Client: The site on this Bradyrhizobium DUF6894 family protein mixes exposed hydrophobic side chains with charged ones across a helix, strands and loops. How can an antibody cover the greasy parts without leaving a buried charge unpaired?

The target is: MILGHSFSMPHYHFELANGHRIPDPRGLHCKDNDDAIAKAHQIAHAMAFEVGETPRCLVVVDDEGNDLCKVPIAPAP

The starting Fv is: VH: EVQLVESGGGLVQPGGSLRLSCAASGFTFSKYEMSWVRQAPGKGPEWVANIDTDGTIIHYVDSVKGRFTISRDNAKNSLYLQMNSLRAEDTAVYYCARDNLSTLSFDYWGQGTLVTVSS VL: DIQMTQSPSSLSASVGDRVTVTCRASEFVYDSLNWYQQKPGKAPKVLIYAASSLQSGVPSRFSGSGSGTDFTLTISSLQPEDFATYYCQQNLFFPSTFGQGTKLEIK

A model of the two together, with the target as the first chain:
């Protein structure tokens, strides 16, 4: 008998908010909400050094479509 | 030069309704997320609701879900809060606040409008 | 919901004193912690965002520090106009939540 269990990682989307929401159709599989939020901070940090001074943040969205948090993308120093 | 001006507060009996308005000027209103924040006498602020730039993504604090409706009219530079089924614990000064997306702070607030819910 | 606990709830200090106020989040909020000043009869005004970044137009005697769960607001040399209530806020998670405030009285 095979129970058919997999520990599939939940799927998250990192949507950019910069005056409108830009979807992240591919997304990422993350261990849990904490892992997704940590990854969002890493992505936001990397994006802070890109050209573009428009205020923006990343929104972490779970696989049910709920907005979990907003992560700021600070302007480059 | 950024200005936010709330109106529509007043005295209302429990179970009643009020509609709050916030007139915005001095910035491009349609490019900012907006929140309502309330403050009961002697208490700290409590975030109530948030609305995104085009009005499609909305969040509420649980205590007001199903009773309050946030909305905006970008053509009129106005934010609204329809409050139904009011309770005594909704008594507060209600502020509209601009949410700065890159700092996630409320960088401008209105003067507030007082809502009193009392029998 | 994330609870924000400030201490002390009130304090008295003299002009020129160094004043420290603390804020503890019940869950990890990274650097998404703001400090507001509120004077009687006025709306709150942001002083510090992202834990340690000074808002434009705020005097440099104000500073913020900390990350994760434990945060501090410091006024390096207290001025008479600093009499106010100070609130911390996390705005990472929904619902956004504020502390209950620290009332600063000047001797």
């Amino acid at each position: 008998m095979i129970l058919g269990h997999s520990f599939s990682m939940p799927h998250y989307h990192f949507e950019l908010a910069n005056g409108h929401r830009i979807p992240d159709p591919r997304g990422l599989h993350c261990k849990d909400n904490d892992d997704a939020i940590a990854k969002a901070h890493q992505i936001a940090h990397a994006m802070a050094f890109e050209v573009g001074e428009t205020p923006r943040c990343l929104v972490v969205v779970d696989d049910e479509g709920n907005d979990l948090c907003k992560v700021p993308i600070a302007p480059a120093p | 030069e950024v200005q936010l001006v709330e109106s529509g507060g007043g005295l209302v009996q429990p179970g009643g309704s009020l509609r709050l308005s916030c007139a915005a000027s001095g910035f491009t209103f349609s490019k900012y997320e907006m929140s309502w924040v309330r403050q009961a006498p002697g208490k700290g602020p409590e975030w109530v609701a948030n609305i995104d730039t085009d009005g499609t993504i909305i969040h509420y604090v649980d205590s007001v879900k199903g009773r309050f409706t946030i909305s905006r009219d970008n053509a009129k530079n106005s934010l609204y809060l329809q409050m139904n089924s009011l309770r005594a614990e909704d008594t507060a000064v209600y502020y509209c606040a601009r949410d700065n997306l890159s700092t996630l702070s409320f960088d401008y607030w209105g003067q507030g409008t007082l809502v009193t819910v009392s029998s | 919901d994330i609870q924000m606990t400030q201490s002390p709830s009130s304090l008295s200090a003299s002009v020129g004193d160094r004043v420290t106020v603390t804020c503890r989040a019940s869950e990890f909020v990274y650097d998404s912690l703001n400090w507001y000043q509120q004077k009687p009869g006025k709306a709150p005004k942001v002083l510090i965002y992202a834990a340690s970044s000074l808002q434009s137009g705020v005097p440099s005697r104000f500073s913020g520090s900390g990350s994760g769960t434990d945060f501090t607001l410091t006024i390096s040399s207290l001025q008479p106009e600093d009499f106010a209530t100070y609130y911390c806020q996390q705005n990472l998670f929904f619902p956004s939540t504020f502390g209950q405030g620290t009332k600063l009285e000047i001797k």

Consultant: That depends on both chemistry and fit. All structures and outcomes here are computed, not measured in a laboratory. Numbering is sequential along each chain.

Initially, heavy-chain E33 and D99 form salt bridges with target K70, and heavy-chain H59 hydrogen-bonds to target D67. Light-chain Y30 lies on the target helix, while light-chain L92 makes a backbone hydrogen bond with target K70.

Client: What does light-chain Y30F, in CDR-L1, do?

Consultant: It ranks far lower, so the parent sequence stays. The tyrosine rests against target I37, A38 and H41 and hydrogen-bonds to the A38 backbone. Phenylalanine yields no reliable complex. Only the hydroxyl is missing, which suggests that the ring alone is insufficient.

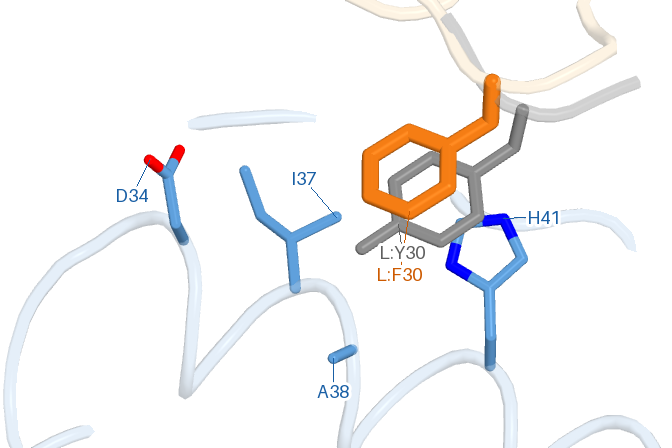
Light-chain Y30F near target I37, A38 and H41, with the old side chain gray, the new one orange and target residues blue. Each close-up shows one of several predicted models, with close polar atoms joined by dashes; the text follows the consensus of the predictions, so the two can differ.

Client: And heavy-chain T53P, in CDR-H2?

Consultant: Predicted affinity rises, and this becomes the parent sequence. Proline gives up threonine's hydrogen bond to the target G19 backbone but still touches that residue. Heavy-chain S102 gains hydrogen bonds to the backbones of target R56 and I73, plus contact with target P75. Proline's rigidity may help seat the neighboring loops.

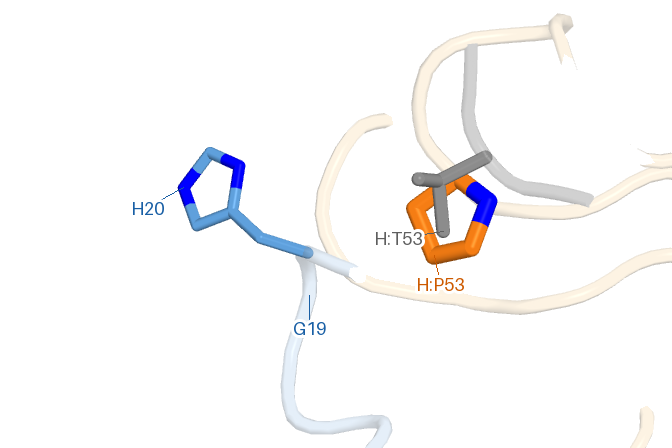
Heavy-chain T53P beside target G19 and H20.

Client: How does light-chain Y30R fare?

Consultant: It is strongly disfavored by the calculation and is dropped. Tyrosine covers target I37 and H41 in the parent sequence, whereas arginine gives no dependable model. A flexible, charged side chain is probably a poor cover for this partly hydrophobic helix face.

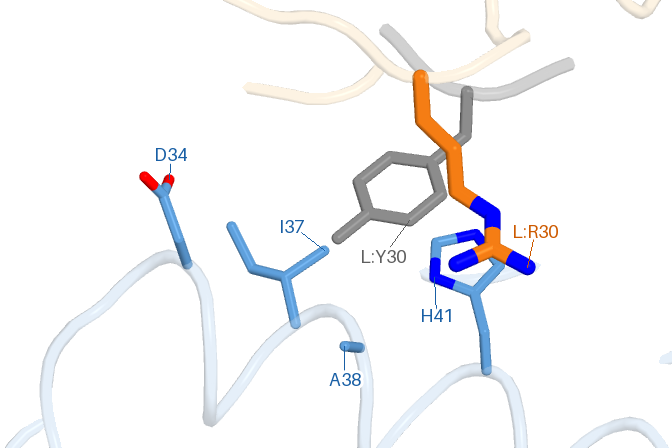
Light-chain Y30R near target D34, I37, A38 and H41.

Client: What about heavy-chain K31S with H59N?

Consultant: Predicted affinity falls sharply, and neither is kept. Heavy-chain K31, in CDR-H1, only grazes target G19 and T54, while H59, in CDR-H2, hydrogen-bonds to target D67. The pair leaves the binding mode uncertain. The shorter asparagine may miss D67, but the two effects cannot be separated.

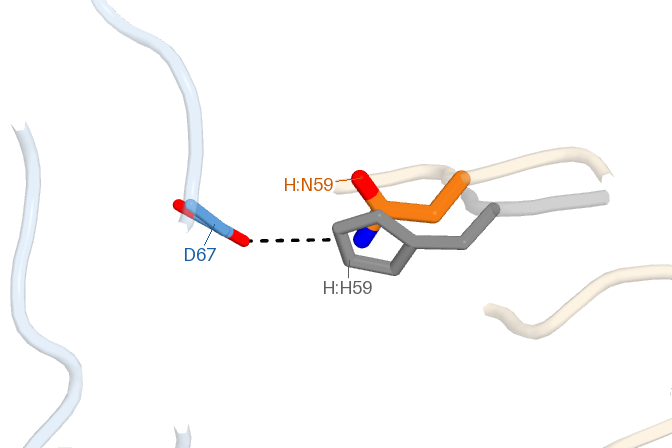
Heavy-chain H59N beside target D67.

Client: And heavy-chain P53V?

Consultant: The design ranks lower, so proline stays. Valine still touches target G19, but heavy-chain S102 loses its contacts with target I73 and P75. That suggests proline contributes through loop shape more than hydrophobic surface.

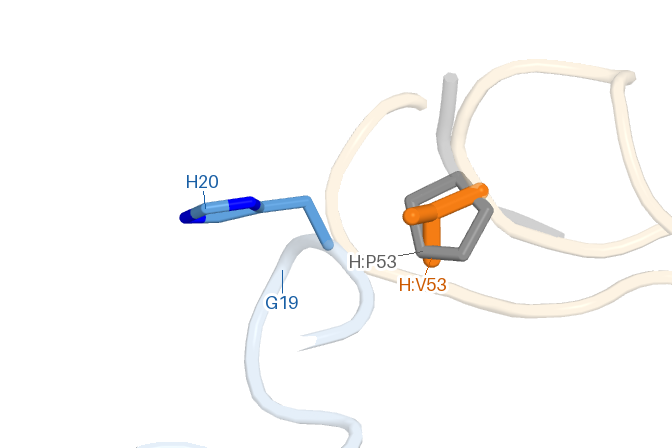
Heavy-chain P53V beside target G19 and H20.

Client: What happens with heavy-chain L104F, in CDR-H3?

Consultant: The predicted effect is strongly negative, and leucine is retained. It nestles against target K70, V71 and P72, while phenylalanine produces no trustworthy arrangement. A broad, rigid ring may not fit there.

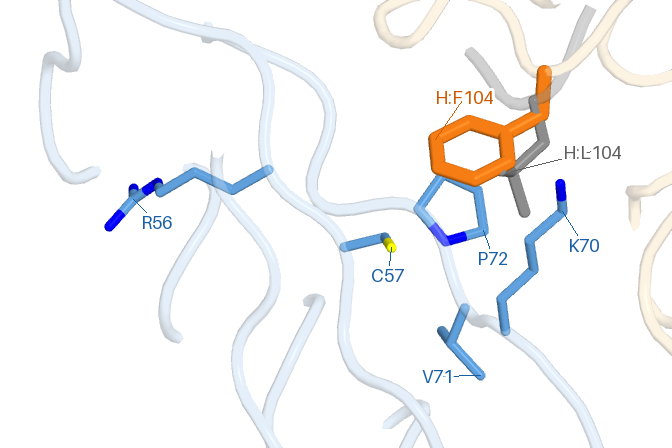
Heavy-chain L104F near target K70, V71 and P72.

Client: Suppose heavy-chain K31E and Y32D join light-chain Y30F and F94M?

Consultant: The combination ranks far lower and is discarded. No reliable complex emerges. Besides adding negative charge to CDR-H1, it replaces the rings that heavy-chain Y32 sets against target P55 and light-chain F94 against target D67 and K70. Light-chain Y30F is damaging alone, so the others remain hard to judge.

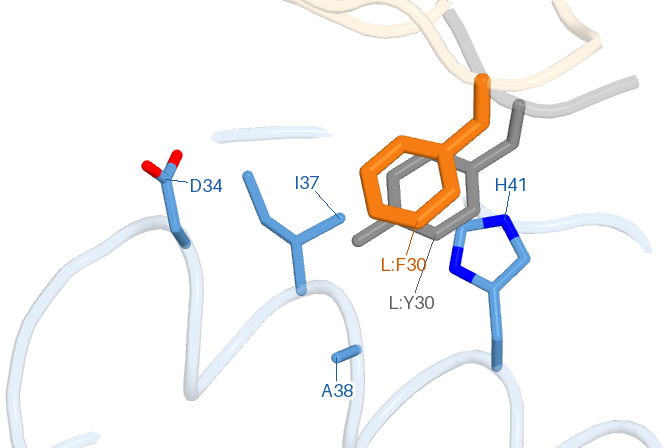
Light-chain Y30F near target D34, I37, A38 and H41.

Client: And heavy-chain P53L with light-chain F94Y?

Consultant: The calculation strongly disfavors the pair, leaving the parent sequence unchanged. The original residues meet target G19 and target D67 and K70, respectively; the variant has no convincing placement. Losing proline's constraint or crowding CDR-L3 with a hydroxyl could each contribute.

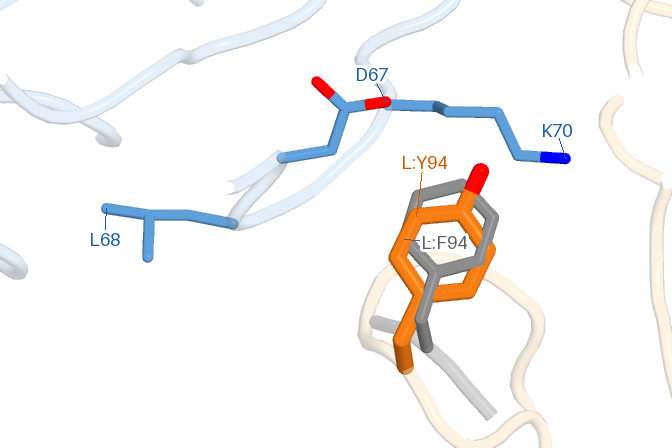
Light-chain F94Y near target D67, L68 and K70.

Client: What does heavy-chain T103G, in CDR-H3, do?

Consultant: It ranks higher and is carried forward. Threonine only brushes target P72, and glycine makes no lasting contact. Light-chain F94 gains contact with target L68, yet heavy-chain S102 loses its contacts with target P55, R56 and I73. This exchange does not clearly explain the gain, though glycine may relieve loop strain.

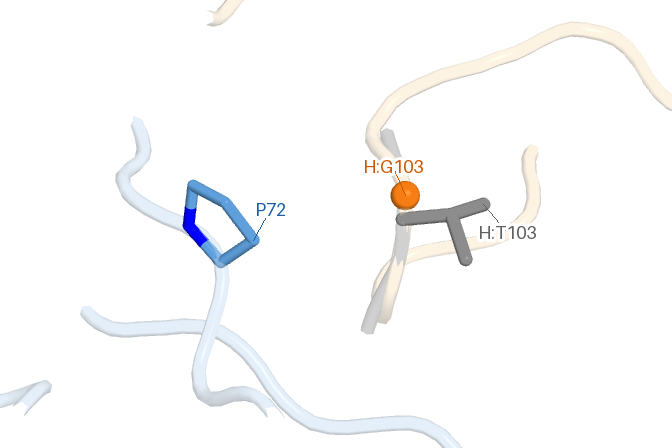
Heavy-chain T103G near target P72.

Client: How about heavy-chain L104M with light-chain S32T, F93N and F94G?

Consultant: Predicted affinity falls steeply, and the set is dropped. The complex cannot be modelled with confidence. Heavy-chain L104 and, marginally, light-chain S32 normally meet target P72. Light-chain F93 covers target I37, and light-chain F94 spans target D67 through K70. Stripping both rings from CDR-L3 is a plausible cause, but it is not isolated.

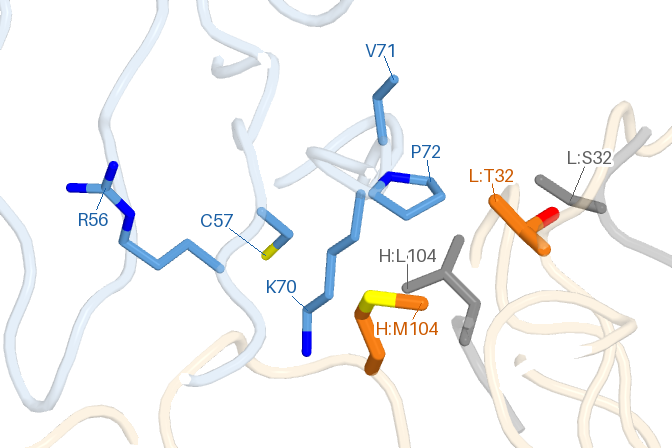
Heavy-chain L104M and light-chain S32T near target K70, V71 and P72.

Client: And light-chain D31E, in CDR-L1?

Consultant: The predicted effect is about neutral, and the parent sequence stands. Neither acid makes persistent contact with the target, so an extra methylene presumably changes little.

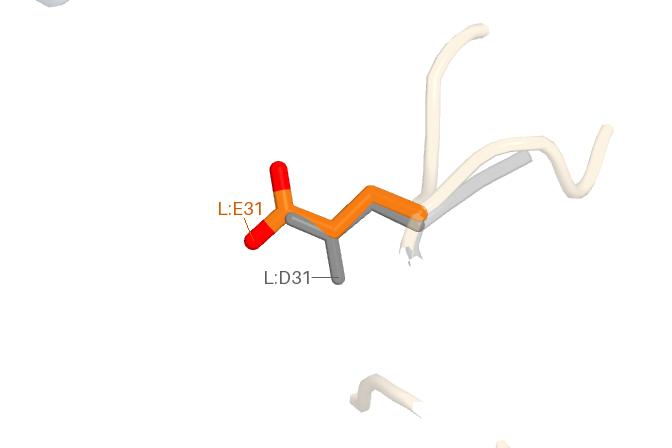
Light-chain D31E, with no target residue close enough to be drawn.

Client: What about heavy-chain D99L, in CDR-H3?

Consultant: It ranks far lower and is not adopted. Aspartate forms a salt bridge with target K70, which leucine scarcely reaches. The lysine probably needs charge compensation that a hydrocarbon cannot supply.

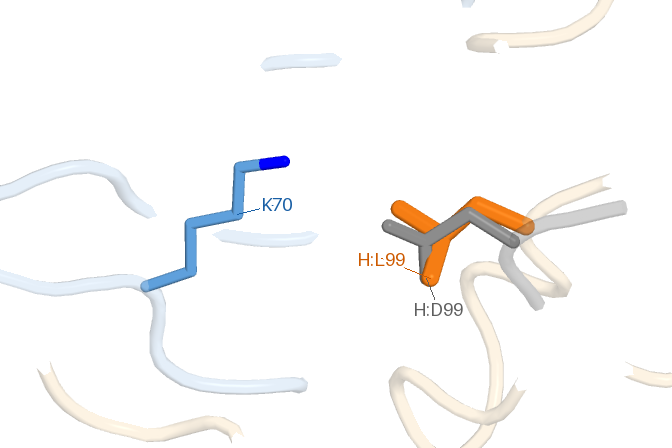
Heavy-chain D99L beside target K70.

Client: And heavy-chain S30T and E33Y with light-chain Y30F and L92Y?

Consultant: The predicted effect is strongly negative, so none is kept. Heavy-chain T30 merely skims target G19, and heavy-chain Y33 trades the salt bridge with target K70 for a hydrogen bond to target R21. Light-chain F30 loses target I37, while light-chain Y92 gains a hydrogen bond to target H41 and contact with target V71. The new contacts may not repay the lost charge pair and helix coverage, though no single substitution can be blamed.

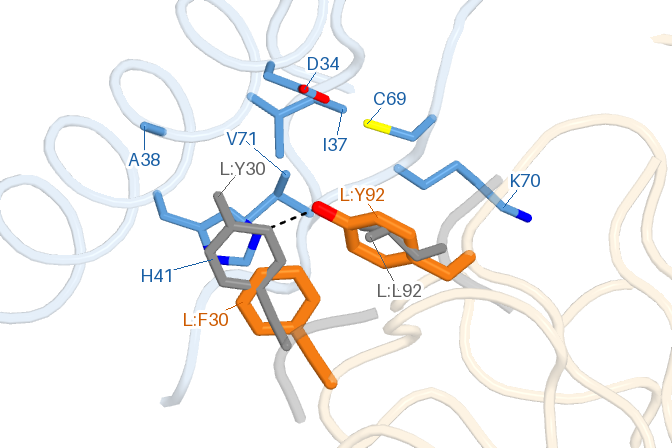
Light-chain L92Y and Y30F near target I37, H41, C69, K70 and V71.

Client: What does heavy-chain L101I, in CDR-H3, do?

Consultant: Predicted affinity falls, and leucine stays. It lies against target P55, R56 and C57, whereas isoleucine only grazes target A17, G19, R56 and C57. Branching nearer the backbone appears to loosen the fit.

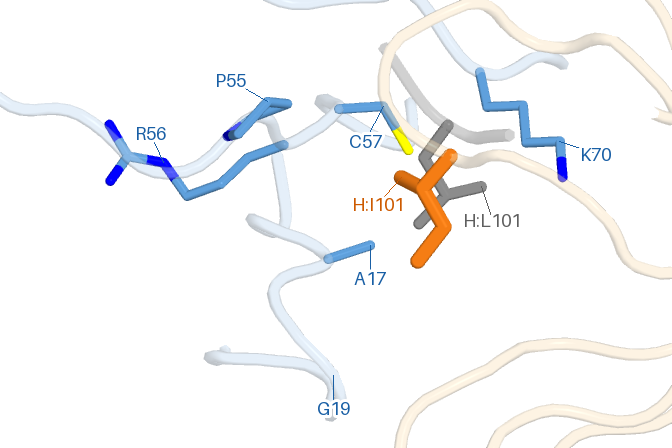
Heavy-chain L101I near target P55, R56 and C57.

Client: And heavy-chain D99W?

Consultant: The calculation disfavors it, so aspartate remains. The salt bridge with target K70 disappears, and heavy-chain L104 loses target K70 and V71. Heavy-chain D54 gains contact with target H20, and light-chain F94 gains a backbone hydrogen bond with target L68. These may soften the loss, but neither leucine nor tryptophan replaces the charge.

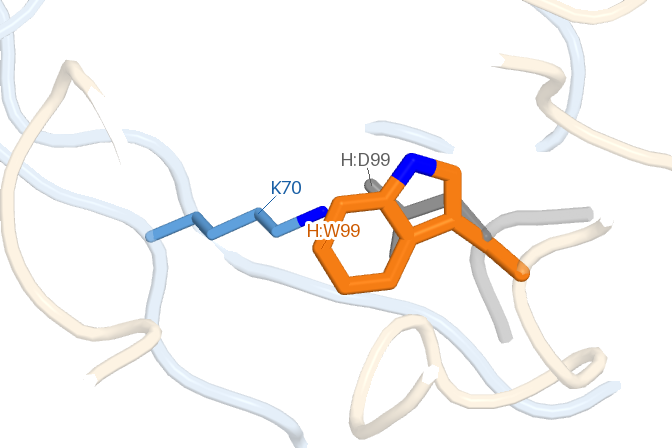
Heavy-chain D99W beside target K70.

Client: How do light-chain F93Y and F94I, in CDR-L3, fare?

Consultant: Together they rank higher and enter the parent sequence. Tyrosine keeps the contact with target I37 and adds target L68. Isoleucine still meets target D67, C69 and K70, and now makes a backbone hydrogen bond with L68. Its smaller side chain may let the backbones approach, but the credit belongs to the pair.

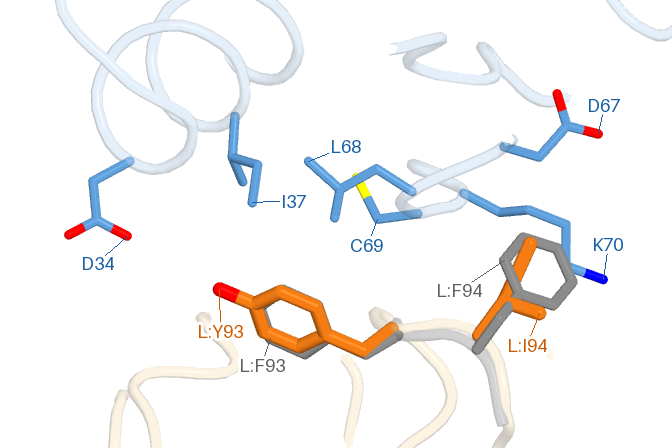
Light-chain F93Y and F94I near target I37, D67, L68, C69 and K70.

Client: What about heavy-chain I57A, L101I and L104M with light-chain D31E?

Consultant: The predicted effect is positive, and all four are carried forward. Heavy-chain A57 and I101 only brush target R21 and R56, respectively, where their predecessors sat firmly. Heavy-chain M104 keeps just target P72, and light-chain E31 remains uninvolved. Meanwhile, heavy-chain D54 gains target H20 and light-chain L92 gains target H41, although light-chain E27 approaches the like-charged target D34. The antibody may settle differently overall. Since heavy-chain L101I ranks lower alone, its effect may depend on context, or the others may outweigh it.

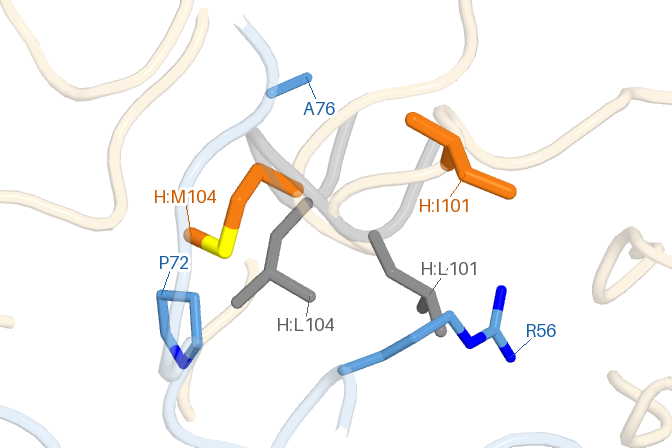
Heavy-chain L101I and L104M near target R56, P72 and A76, with the old binder laid onto the new pose.

Client: And heavy-chain E33K, in CDR-H1?

Consultant: Predicted affinity falls sharply, and glutamate is kept. It forms a salt bridge with target K70, while lysine gives no credible complex. Repulsion between the two positive charges is the likely reason.

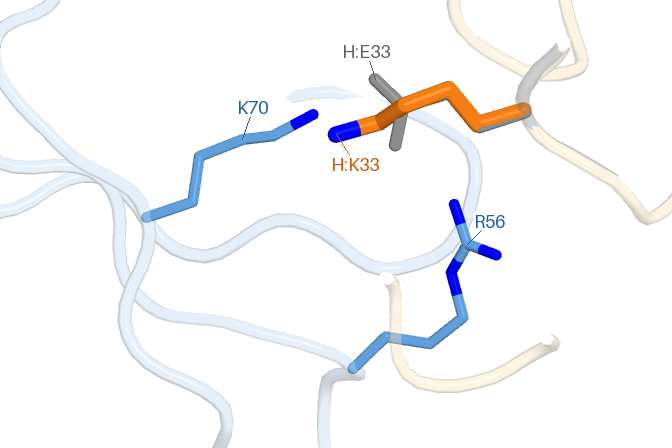
Heavy-chain E33K near target R56 and K70, with the variant laid onto the earlier design's pose.

Client: Which design is best overall?

Consultant: It combines heavy-chain T53P, I57A, L101I, T103G and L104M with light-chain D31E, F93Y and F94I. It ranks far higher than the start, with a confidently predicted interface.

Its sequence is: VH: EVQLVESGGGLVQPGGSLRLSCAASGFTFSKYEMSWVRQAPGKGPEWVANIDPDGTAIHYVDSVKGRFTISRDNAKNSLYLQMNSLRAEDTAVYYCARDNISGMSFDYWGQGTLVTVSS VL: DIQMTQSPSSLSASVGDRVTVTCRASEFVYESLNWYQQKPGKAPKVLIYAASSLQSGVPSRFSGSGSGTDFTLTISSLQPEDFATYYCQQNLYIPSTFGQGTKLEIK

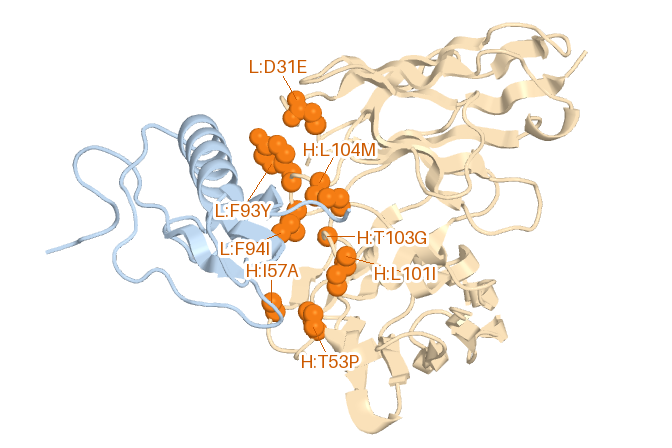
The final complex, with the target pale blue, the binder pale orange and side chains differing from the start as orange spheres.

Client: So what does this target want from a binder?

Consultant: The predictions favor acids around target K70. Heavy-chain E33 and D52 form the final salt bridges, and heavy-chain D99 is preferred to both hydrophobic replacements in earlier designs. They also favor light-chain Y30 over target I37 and H41, heavy-chain P53 against target G19, and a flexible glycine at heavy-chain 103.

In the best model, light-chain L92 and I94 pair hydrophobic contact with backbone hydrogen bonds to target K70 and L68, and light-chain Y93 covers target I37. Heavy-chain H59 supplies a hydrogen bond to target D67, and a nonaromatic hydrophobic side chain at heavy-chain 104 meets target P72.

The calculations argue against removing or reversing the charge at heavy-chain 33 or 99 in the ways tried, putting phenylalanine at heavy-chain 104, and exchanging light-chain Y30 for phenylalanine or arginine.